# Antibody mutations against a Sphingomonas VOC family protein

Our target is a VOC family protein from Sphingomonas, possibly just one domain of it.

Target sequence: MPVLSGSTVIAFLYTTDVERCIRWYGDVLALEARSRDEYGAELVVSGAPGAMVRVTALPSFTPSEHPVVGWDVPDMAAVGRALGDKGVRFTIYDGMGQDEHGICTSPDGKSRLAWFSDPDGNVLMLTETVR

Starting antibody Fv: VH: EVQLVQSGPELKKPGASVKVSCKASGYTSSKYNMNWVRQAPGQGLEWMGWIFSPIGMITYADDFKGRFVFSLDTSVSTAYLQISSLKAEDTAVYYCERVDKGSNWGQGTLVTVSS VL: DIQVTQSPSSLSASVGDRVTITCITSTDGPIQLNWYQQKPGKVPKLLISGASNLQPGVPSRFSGSGSGTDFTLTISSLQPEDVATYYCLQIFNMLRTFGQGTKVEIK

Co-folded model of the target and the binder:
Amino acid sequence: MPVLSGSTVIAFLYTTDVERCIRWYGDVLALEARSRDEYGAELVVSGAPGAMVRVTALPSFTPSEHPVVGWDVPDMAAVGRALGDKGVRFTIYDGMGQDEHGICTSPDGKSRLAWFSDPDGNVLMLTETVR
Amino acid sequence: EVQLVQSGPELKKPGASVKVSCKASGYTSSKYNMNWVRQAPGQGLEWMGWIFSPIGMITYADDFKGRFVFSLDTSVSTAYLQISSLKAEDTAVYYCERVDKGSNWGQGTLVTVSS
Amino acid sequence: DIQVTQSPSSLSASVGDRVTITCITSTDGPIQLNWYQQKPGKVPKLLISGASNLQPGVPSRFSGSGSGTDFTLTISSLQPEDVATYYCLQIFNMLRTFGQGTKVEIK
């Protein structure tokens, strides 16, 4: 039996303000808070059964500069526009070769990539398979 | 105001290894990329690859996959290029370039590989 | 494979001449095309970013234009201090590719 047979993936995020975090992910990414208390919450991605994001409260923390969670999306441009309507822009990294919307294509040409941040500074990533 | 200072020239024999350093004065963060560029004597510029620290990505140009290794030590604001199994054709000036709202180049490090 | 073809490979012109260097890419719509100047014995210097954005401190006689696959660096009136090798750099799919360079000399 593989060691993680029957297991479910949990991505961990941290926040200094659980209620703000739940509101932002709900409003911006339509993630549903499934359980919550003063120490955290579980956020569910619609249409991805068994995958969840665990948000945990800390009195303070320094967010990682690297992406901590991401989603493979069917249409990067459409998601970028939807985020833009909610005031969220993809991060521009000088010299990376992103378009004016903050989207770039991987070296092998097979994936579109984009990054953005939540209010705590956690870095989020999107991928899209190029057809 | 970022300045890039590279280690001094190296004279090596074939088969040896070399490690070129590129120290940034001021702030080096994972928000910027650090490029490595080679220029053989009398030849043009050749992009070797980059470290893009904000997402932890390292990309090597095809001709530089294998013997060439980039690394970064943020505790001392220093990027490194290591070349193993040196060949005579590795004789070149090696530049580091940092992109941060512009372009900043190290002074170059001459690596000479000779018997 | 990404190919960036620069022309001419070298040129010789008189002070005051208009000089044009062309960079042709093998891919449509590069996100960025930059121009670099390397004077003899010096490190390269960025002149133009994003095809047409002149960098601070670069004389206004330098200009860049183009889109798609065809890009041009123009020196409107060549000066003695412009003796250098000029390189275009294409950024595409997170990869960077230098043109082979154009050596500019004064007759």

The site is mostly loops: Glu65 to Pro67, Tyr93 to Gln98, and Cys104 to Pro107 with nearby Gly109. Strands contribute Leu113, Trp115 and Met125. Antibody residues always carry VH or VL and are numbered sequentially along each chain; unlabelled residues are the target's.

Every structure and binding outcome here is a computer prediction, with no laboratory measurement behind it. We compare each mutant with the best design so far. Mutations come in pairs, so explanations are inferences.

## VH p.Tyr27Trp / VL p.Leu95Pro

VH Tyr27 has no lasting target contact, while VL Leu95 rests on Pro107. Predicted affinity decreases sharply. The mutant cannot be placed reliably, so we have no new contacts to read, though proline may distort CDR-L3.

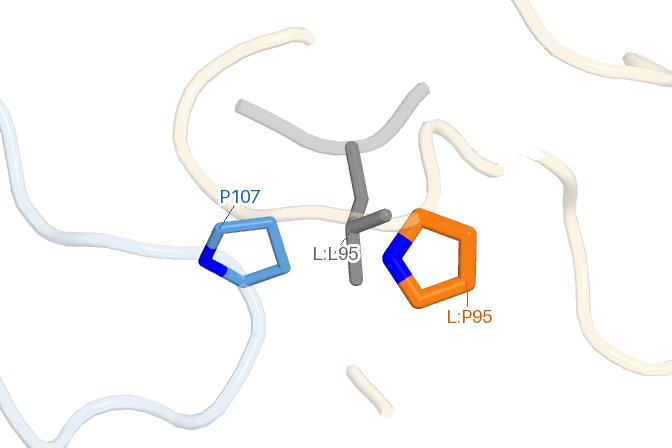
VL p.Leu95Pro near Pro107, overlaid on the earlier pose, with the old side chain gray, the new one orange and target residues blue. In every panel, a dashed line is a polar contact in that particular model; only those that persist from model to model count as bonds in the text.

## VH p.Tyr27Lys / VH p.Phe52Met

We change VH Tyr27 again, along with VH Phe52, which lies against Tyr93 and Met96. Predicted affinity is essentially unchanged, and we keep the starting design. VH Lys27 makes no steady contact, and VH Met52 reaches both partners, suggesting that a flexible hydrophobic chain can stand in for the ring.

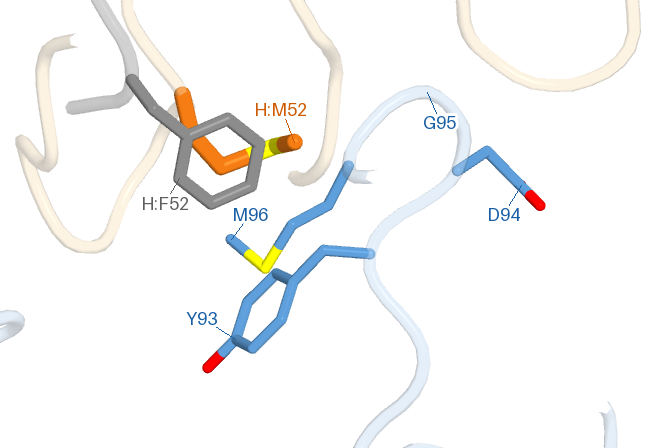
VH p.Phe52Met with Tyr93, Asp94, Gly95 and Met96.

## VH p.Pro54Val / VL p.Asn93Arg

VH Pro54 touches Tyr93, and VL Asn93 touches Thr105. Predicted affinity increases, making this the best design so far. VH Val54 keeps Tyr93, adds Pro67 and forms a backbone hydrogen bond with His66, plausibly using the amide hydrogen that proline lacks. The longer VL Arg93 spans Thr105 and Gly109, and VH Phe52 now reaches Trp115. Either mutation could be responsible.

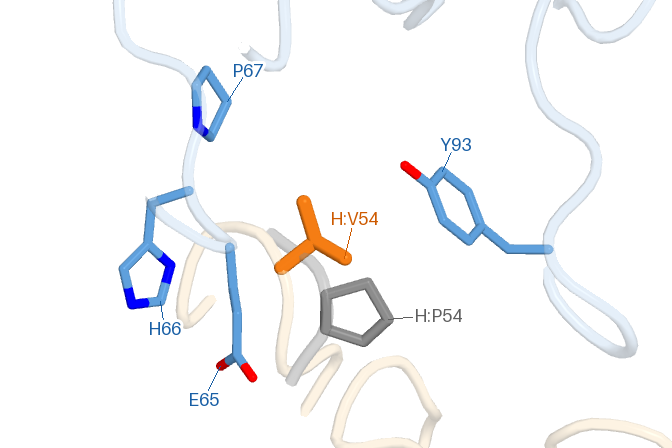
VH p.Pro54Val with Glu65, His66, Pro67 and Tyr93.

## VH p.Ser30Thr / VH p.Ile55Thr

VH Ser30 hydrogen-bonds to Glu65, while VH Ile55 sits against Pro67, Trp115 and Met125. Predicted affinity is lower, so we drop the pair. VH Thr30 preserves the bond, but VH Thr55 loses Met125. A shorter, polar side chain probably suits this hydrophobic patch less well.

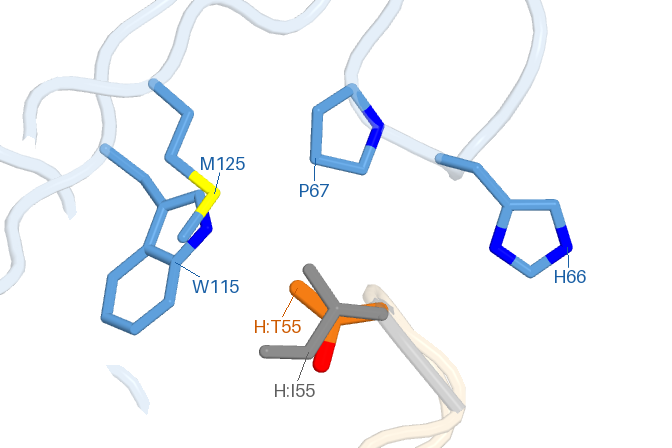
VH p.Ile55Thr with His66, Pro67, Trp115 and Met125.

## VH p.Asp100Asn / VL p.Arg96His

VH Asp100 only brushes Asp94, and VL Arg96 hardly reaches Gly95. Predicted affinity is higher, and we carry both mutations forward. VL His96 settles against Gly95 and hydrogen-bonds to its backbone, while VH Trp50 gains contact with Gly95 and VH Lys101 forms a backbone bond with Asp94. VH Asn100 remains peripheral, but removing a negative charge near Asp94 may also help.

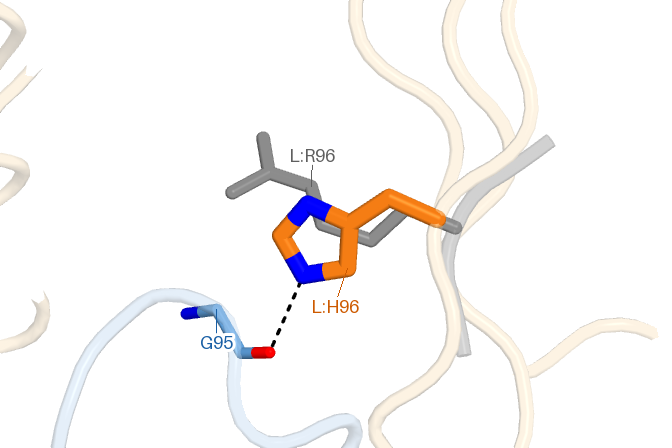
VL p.Arg96His with Gly95.

## VH p.Ser29Glu / VH p.Phe52Ile

VH Ser29 now hydrogen-bonds to Glu65, and VH Phe52 contacts Tyr93, Met96 and Trp115. Here predicted affinity decreases, and neither mutation stays. VH Glu29 loses the bond, as we might expect between two acids. VH Ile52 retains only Met96, perhaps lacking the reach of phenylalanine or methionine.

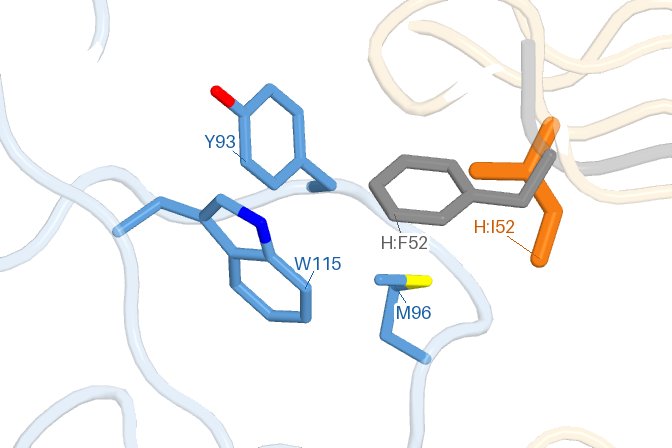
VH p.Phe52Ile with Tyr93, Met96 and Trp115.

## VH p.Ser29Trp / VH p.Val54Thr

This mutant replaces VH Ser29, the partner of Glu65, and VH Val54, which bonds to His66 and touches Pro67 and Tyr93. It has lower predicted affinity and is set aside. VH Trp29 finds no stable partner. VH Thr54 keeps a backbone bond to His66 but loses the packing, so valine's nonpolar surface may matter as well as its shape.

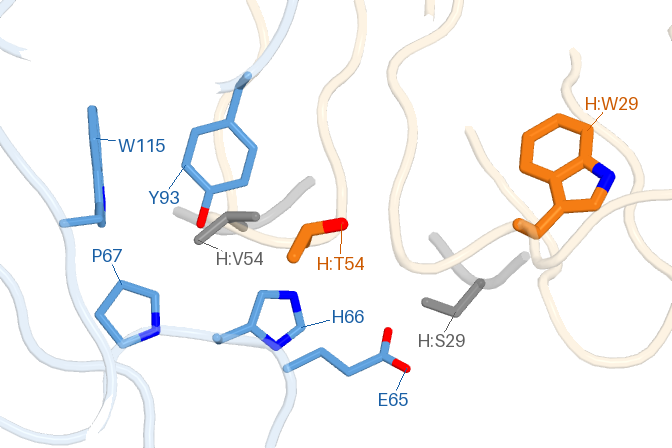
VH p.Val54Thr and VH p.Ser29Trp with Glu65, His66, Pro67, Tyr93 and Trp115.

## VH p.Asn33Leu / VL p.Gln32Lys

VH Asn33 hydrogen-bonds to the Asp94 backbone, and VL Gln32 skims Gly95, Gly97 and Gln98. Predicted affinity holds about level, and the best design so far stands. VH Leu33 trades its bond for packing against Gly95 and Met96, while VL Lys32 bonds to the Gln98 backbone. Gains and losses may simply cancel.

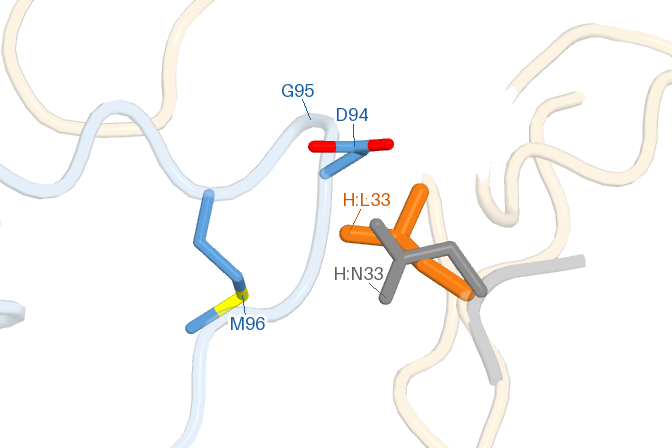
VH p.Asn33Leu with Asp94, Gly95 and Met96.

## VH p.Ser53Asp / VL p.Ile91Thr

VH Ser53 makes a backbone hydrogen bond with His66, and VL Ile91 lies against Gly95. Predicted affinity is much lower, and we discard the pair. VH Asp53 keeps the bond but brings a negative charge close to Glu65, and neighboring CDR-H2 residues lose Pro67 and Trp115. VL Thr91 loses the Gly95 packing. Repulsion and a looser fit could both contribute.

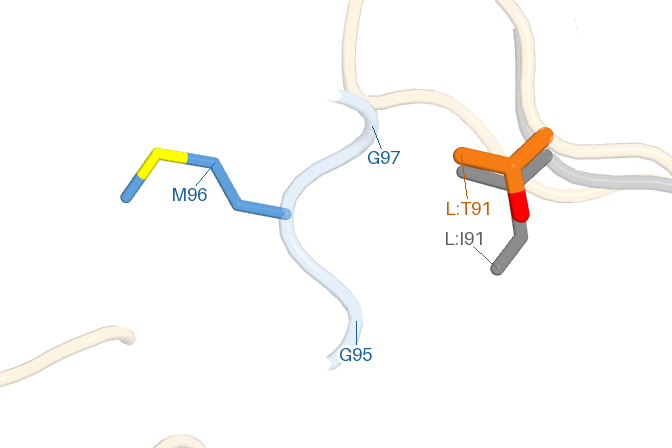
VL p.Ile91Thr with Gly95, Met96 and Gly97.

## VL p.Gln32Leu / VL p.Arg93Thr

VL Gln32 sits at the fringe of the loop around Gly97, while VL Arg93 contacts Thr105 and Gly109. We see a large decrease in predicted affinity and keep neither. VL Leu32 does pack against Gly97, but VL Thr93 merely grazes Thr105 to Pro107. Threonine may be too short to cover this loop.

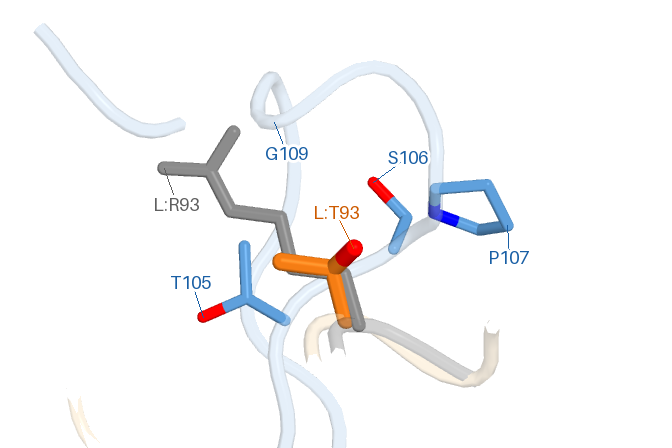
VL p.Arg93Thr with Thr105, Ser106, Pro107 and Gly109.

## VH p.Ile55Phe / VL p.Arg93Thr

The same replacement of VL Arg93, the contact for Thr105 and Gly109, now accompanies a change at VH Ile55, beside Pro67, Trp115 and Met125. Predicted affinity decreases steeply, so this pair also goes. VH Phe55 adds Tyr93 and Met96 but loses Met125, and VH Ser30 lets go of Glu65. VL Thr93 again makes only glancing contact, which makes it a shared suspect, though it is never tested alone.

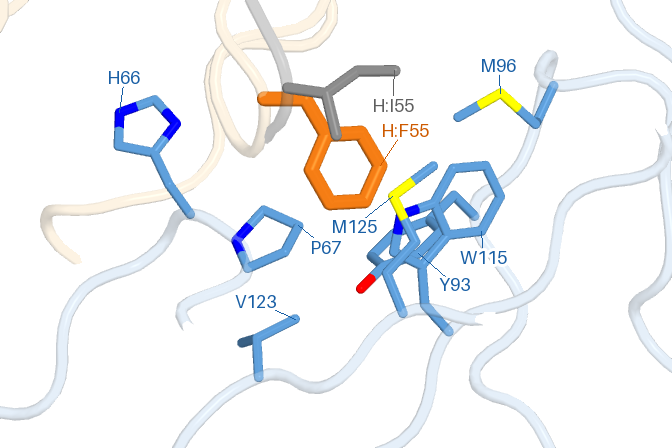
VH p.Ile55Phe with His66, Pro67, Tyr93, Met96, Trp115, Val123 and Met125.

## VH p.Val54Tyr / VH p.Thr59Phe

VH Val54 engages His66, Pro67 and Tyr93, whereas VH Thr59 scarcely meets Pro107. With both made aromatic, predicted affinity is far lower, and we keep neither. VH Phe59 packs against Pro107, but VH Tyr54 retains only Tyr93, and VH Trp50 loses Gly95 and Met96. The added bulk seems to shift the interface.

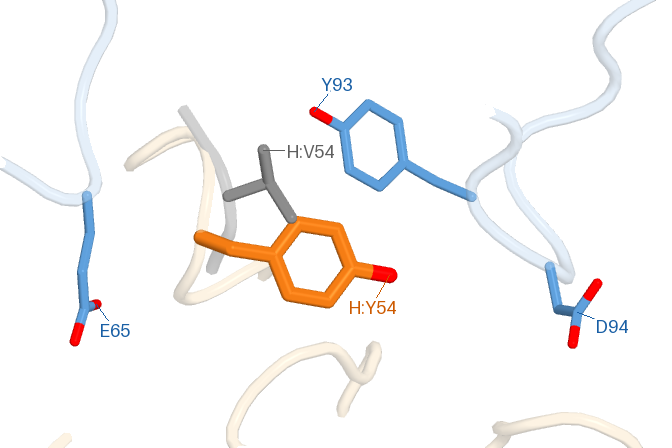
VH p.Val54Tyr with Glu65, Tyr93 and Asp94, the old binder overlaid on the new pose.

## VH p.Ser30Thr / VH p.Val99Leu

VH Ser30 hydrogen-bonds to Glu65, and VH Val99 rests against Asp94. Predicted affinity increases, and this mutant becomes the best design so far. Curiously, VH Thr30 has no steady contact, and VH Leu99 only brushes Asp94 and Gly95. Instead, VH Lys31 forms a salt bridge with Glu65 and VH Tyr32 meets Tyr93, suggesting an indirect effect through CDR-H1. VH Thr30 earlier accompanied a decrease, so we cannot credit it alone.

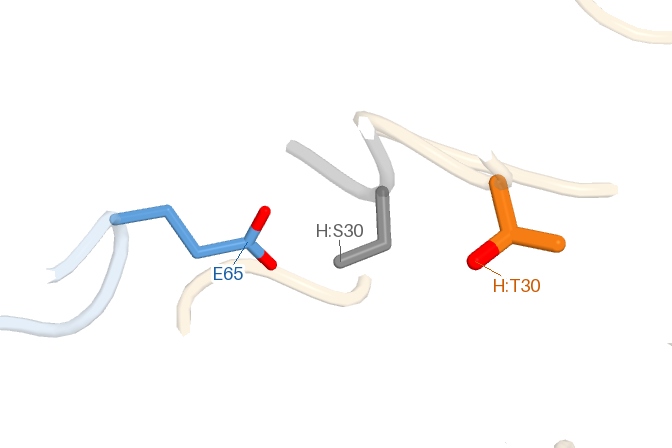
VH p.Ser30Thr with Glu65.

## VH p.Ser53Arg / VL p.Leu95Phe

VH Ser53 has its backbone bond with His66, and VL Leu95 contacts Pro107. The pair gives lower predicted affinity and is dropped. VH Arg53 keeps the bond and forms a salt bridge with Glu65, but VH Lys31 loses its own, so the bridge may just change hands. VH Tyr32 also leaves Tyr93, and VL Phe95 loses Pro107.

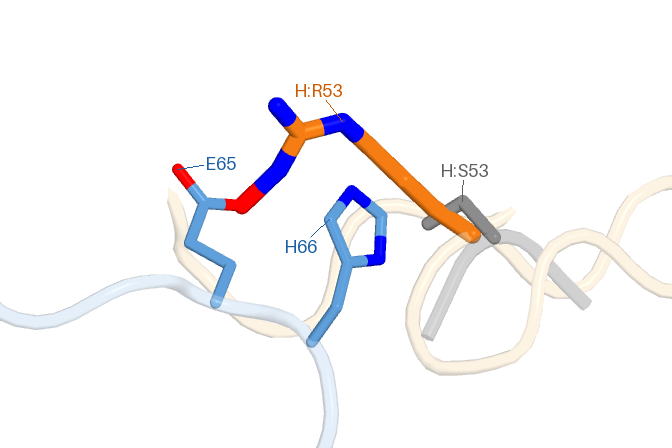
VH p.Ser53Arg with Glu65 and His66.

## VH p.Leu99Tyr / VL p.Ile91Leu

VH Leu99 lightly touches Asp94 and Gly95, and VL Ile91 packs against Gly95. Predicted affinity decreases greatly, and we retain the previous residues. VL Leu91 still meets Gly95, and VH Tyr99 packs against Asp94 and Gly95, yet VH Lys31 and VH Tyr32 lose their holds on Glu65 and Tyr93. The larger ring may displace CDR-H1, although the contacts do not settle this.

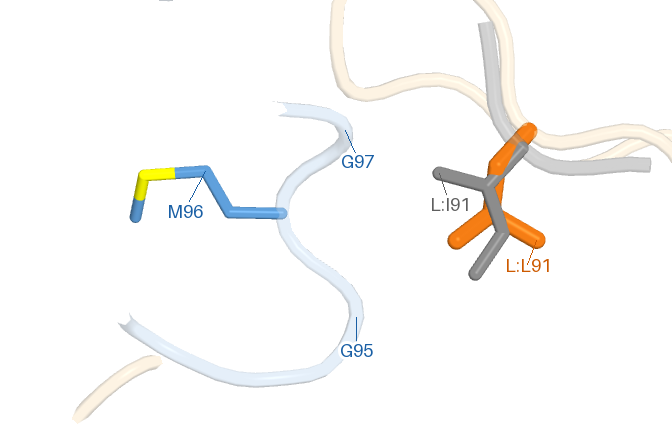
VL p.Ile91Leu with Gly95, Met96 and Gly97.

## VH p.Asn33Ala / VH p.Phe52Leu

VH Asn33 by now only grazes Asp94, while VH Phe52 still spans Tyr93, Met96 and Trp115. Predicted affinity is considerably lower, and neither mutation is kept. VH Ala33 stays marginal, VH Leu52 holds only Tyr93, and the Glu65 salt bridge disappears. Like isoleucine, branched leucine seems unable to span this patch.

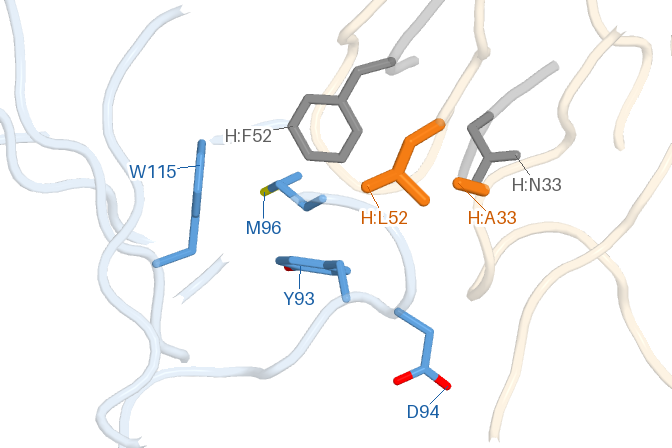
VH p.Phe52Leu and VH p.Asn33Ala with Tyr93, Asp94, Met96 and Trp115.

## VH p.Trp50Gln / VH p.Val54Tyr

VH Trp50 covers Gly95 and Met96, and VH Val54 engages His66, Pro67 and Tyr93. The decrease in predicted affinity is large, and we discard the pair. VH Gln50 bonds to the Gly95 backbone but gives up the ring's packing. VH Tyr54 again loses His66 and Pro67, and the Glu65 salt bridge goes too. A hydrogen bond probably cannot repay so much lost contact.

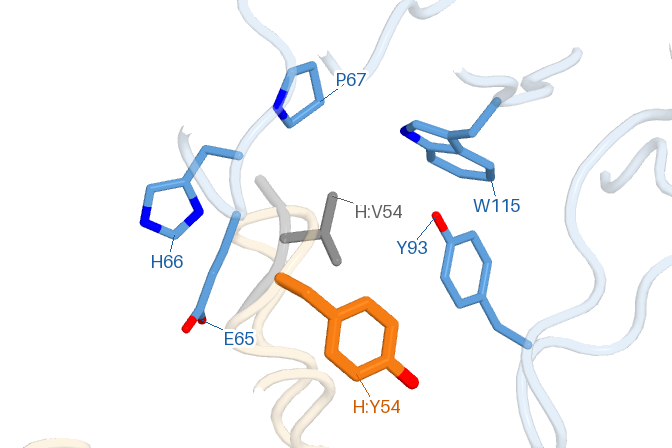
VH p.Val54Tyr with Glu65, His66, Pro67, Tyr93 and Trp115.

## What this target wants from a binder

The best design overall carries VH p.Ser30Thr / p.Pro54Val / p.Val99Leu / p.Asp100Asn and VL p.Asn93Arg / p.Arg96His. Its interface is modelled with confidence, and its predicted affinity is much higher than at the start.

Final sequence: VH: EVQLVQSGPELKKPGASVKVSCKASGYTSTKYNMNWVRQAPGQGLEWMGWIFSVIGMITYADDFKGRFVFSLDTSVSTAYLQISSLKAEDTAVYYCERLNKGSNWGQGTLVTVSS VL: DIQVTQSPSSLSASVGDRVTITCITSTDGPIQLNWYQQKPGKVPKLLISGASNLQPGVPSRFSGSGSGTDFTLTISSLQPEDVATYYCLQIFRMLHTFGQGTKVEIK

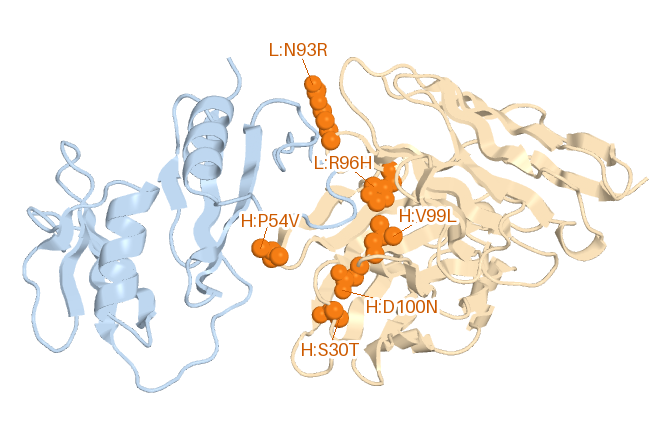
The whole final complex, with the target pale blue, the binder pale orange and side chains that differ from the start as orange spheres.

The predictions favor a closely fitted hydrophobic CDR-H2. Aromatic VH Trp50 covers Gly95 and Met96, and VH Phe52 spans Tyr93, Met96 and Trp115, with methionine tolerated there in the starting design. Compact VH Val54 fits against Pro67 and Tyr93, while VH Ile55 reaches Trp115 and Met125.

Around this core, they favor backbone hydrogen bonds from VH Ser53 and VH Val54 to His66, positive VH Lys31 beside Glu65, and neutral VH Asn100 near Asp94. VL Ile91 and VL His96 fit against Gly95, long VL Arg93 reaches Thr105, and VL Leu95 meets Pro107. VL Met94, never varied, bridges Met96, Cys104, Pro107 and Leu113.

They disfavor acids near Glu65, isoleucine or leucine at VH 52, threonine or large rings at VH 54 and VH 55, and threonine at VL 93, though each is seen only alongside another mutation. Above all, they favor keeping the whole interface seated, since a new contact often comes at the expense of others nearby.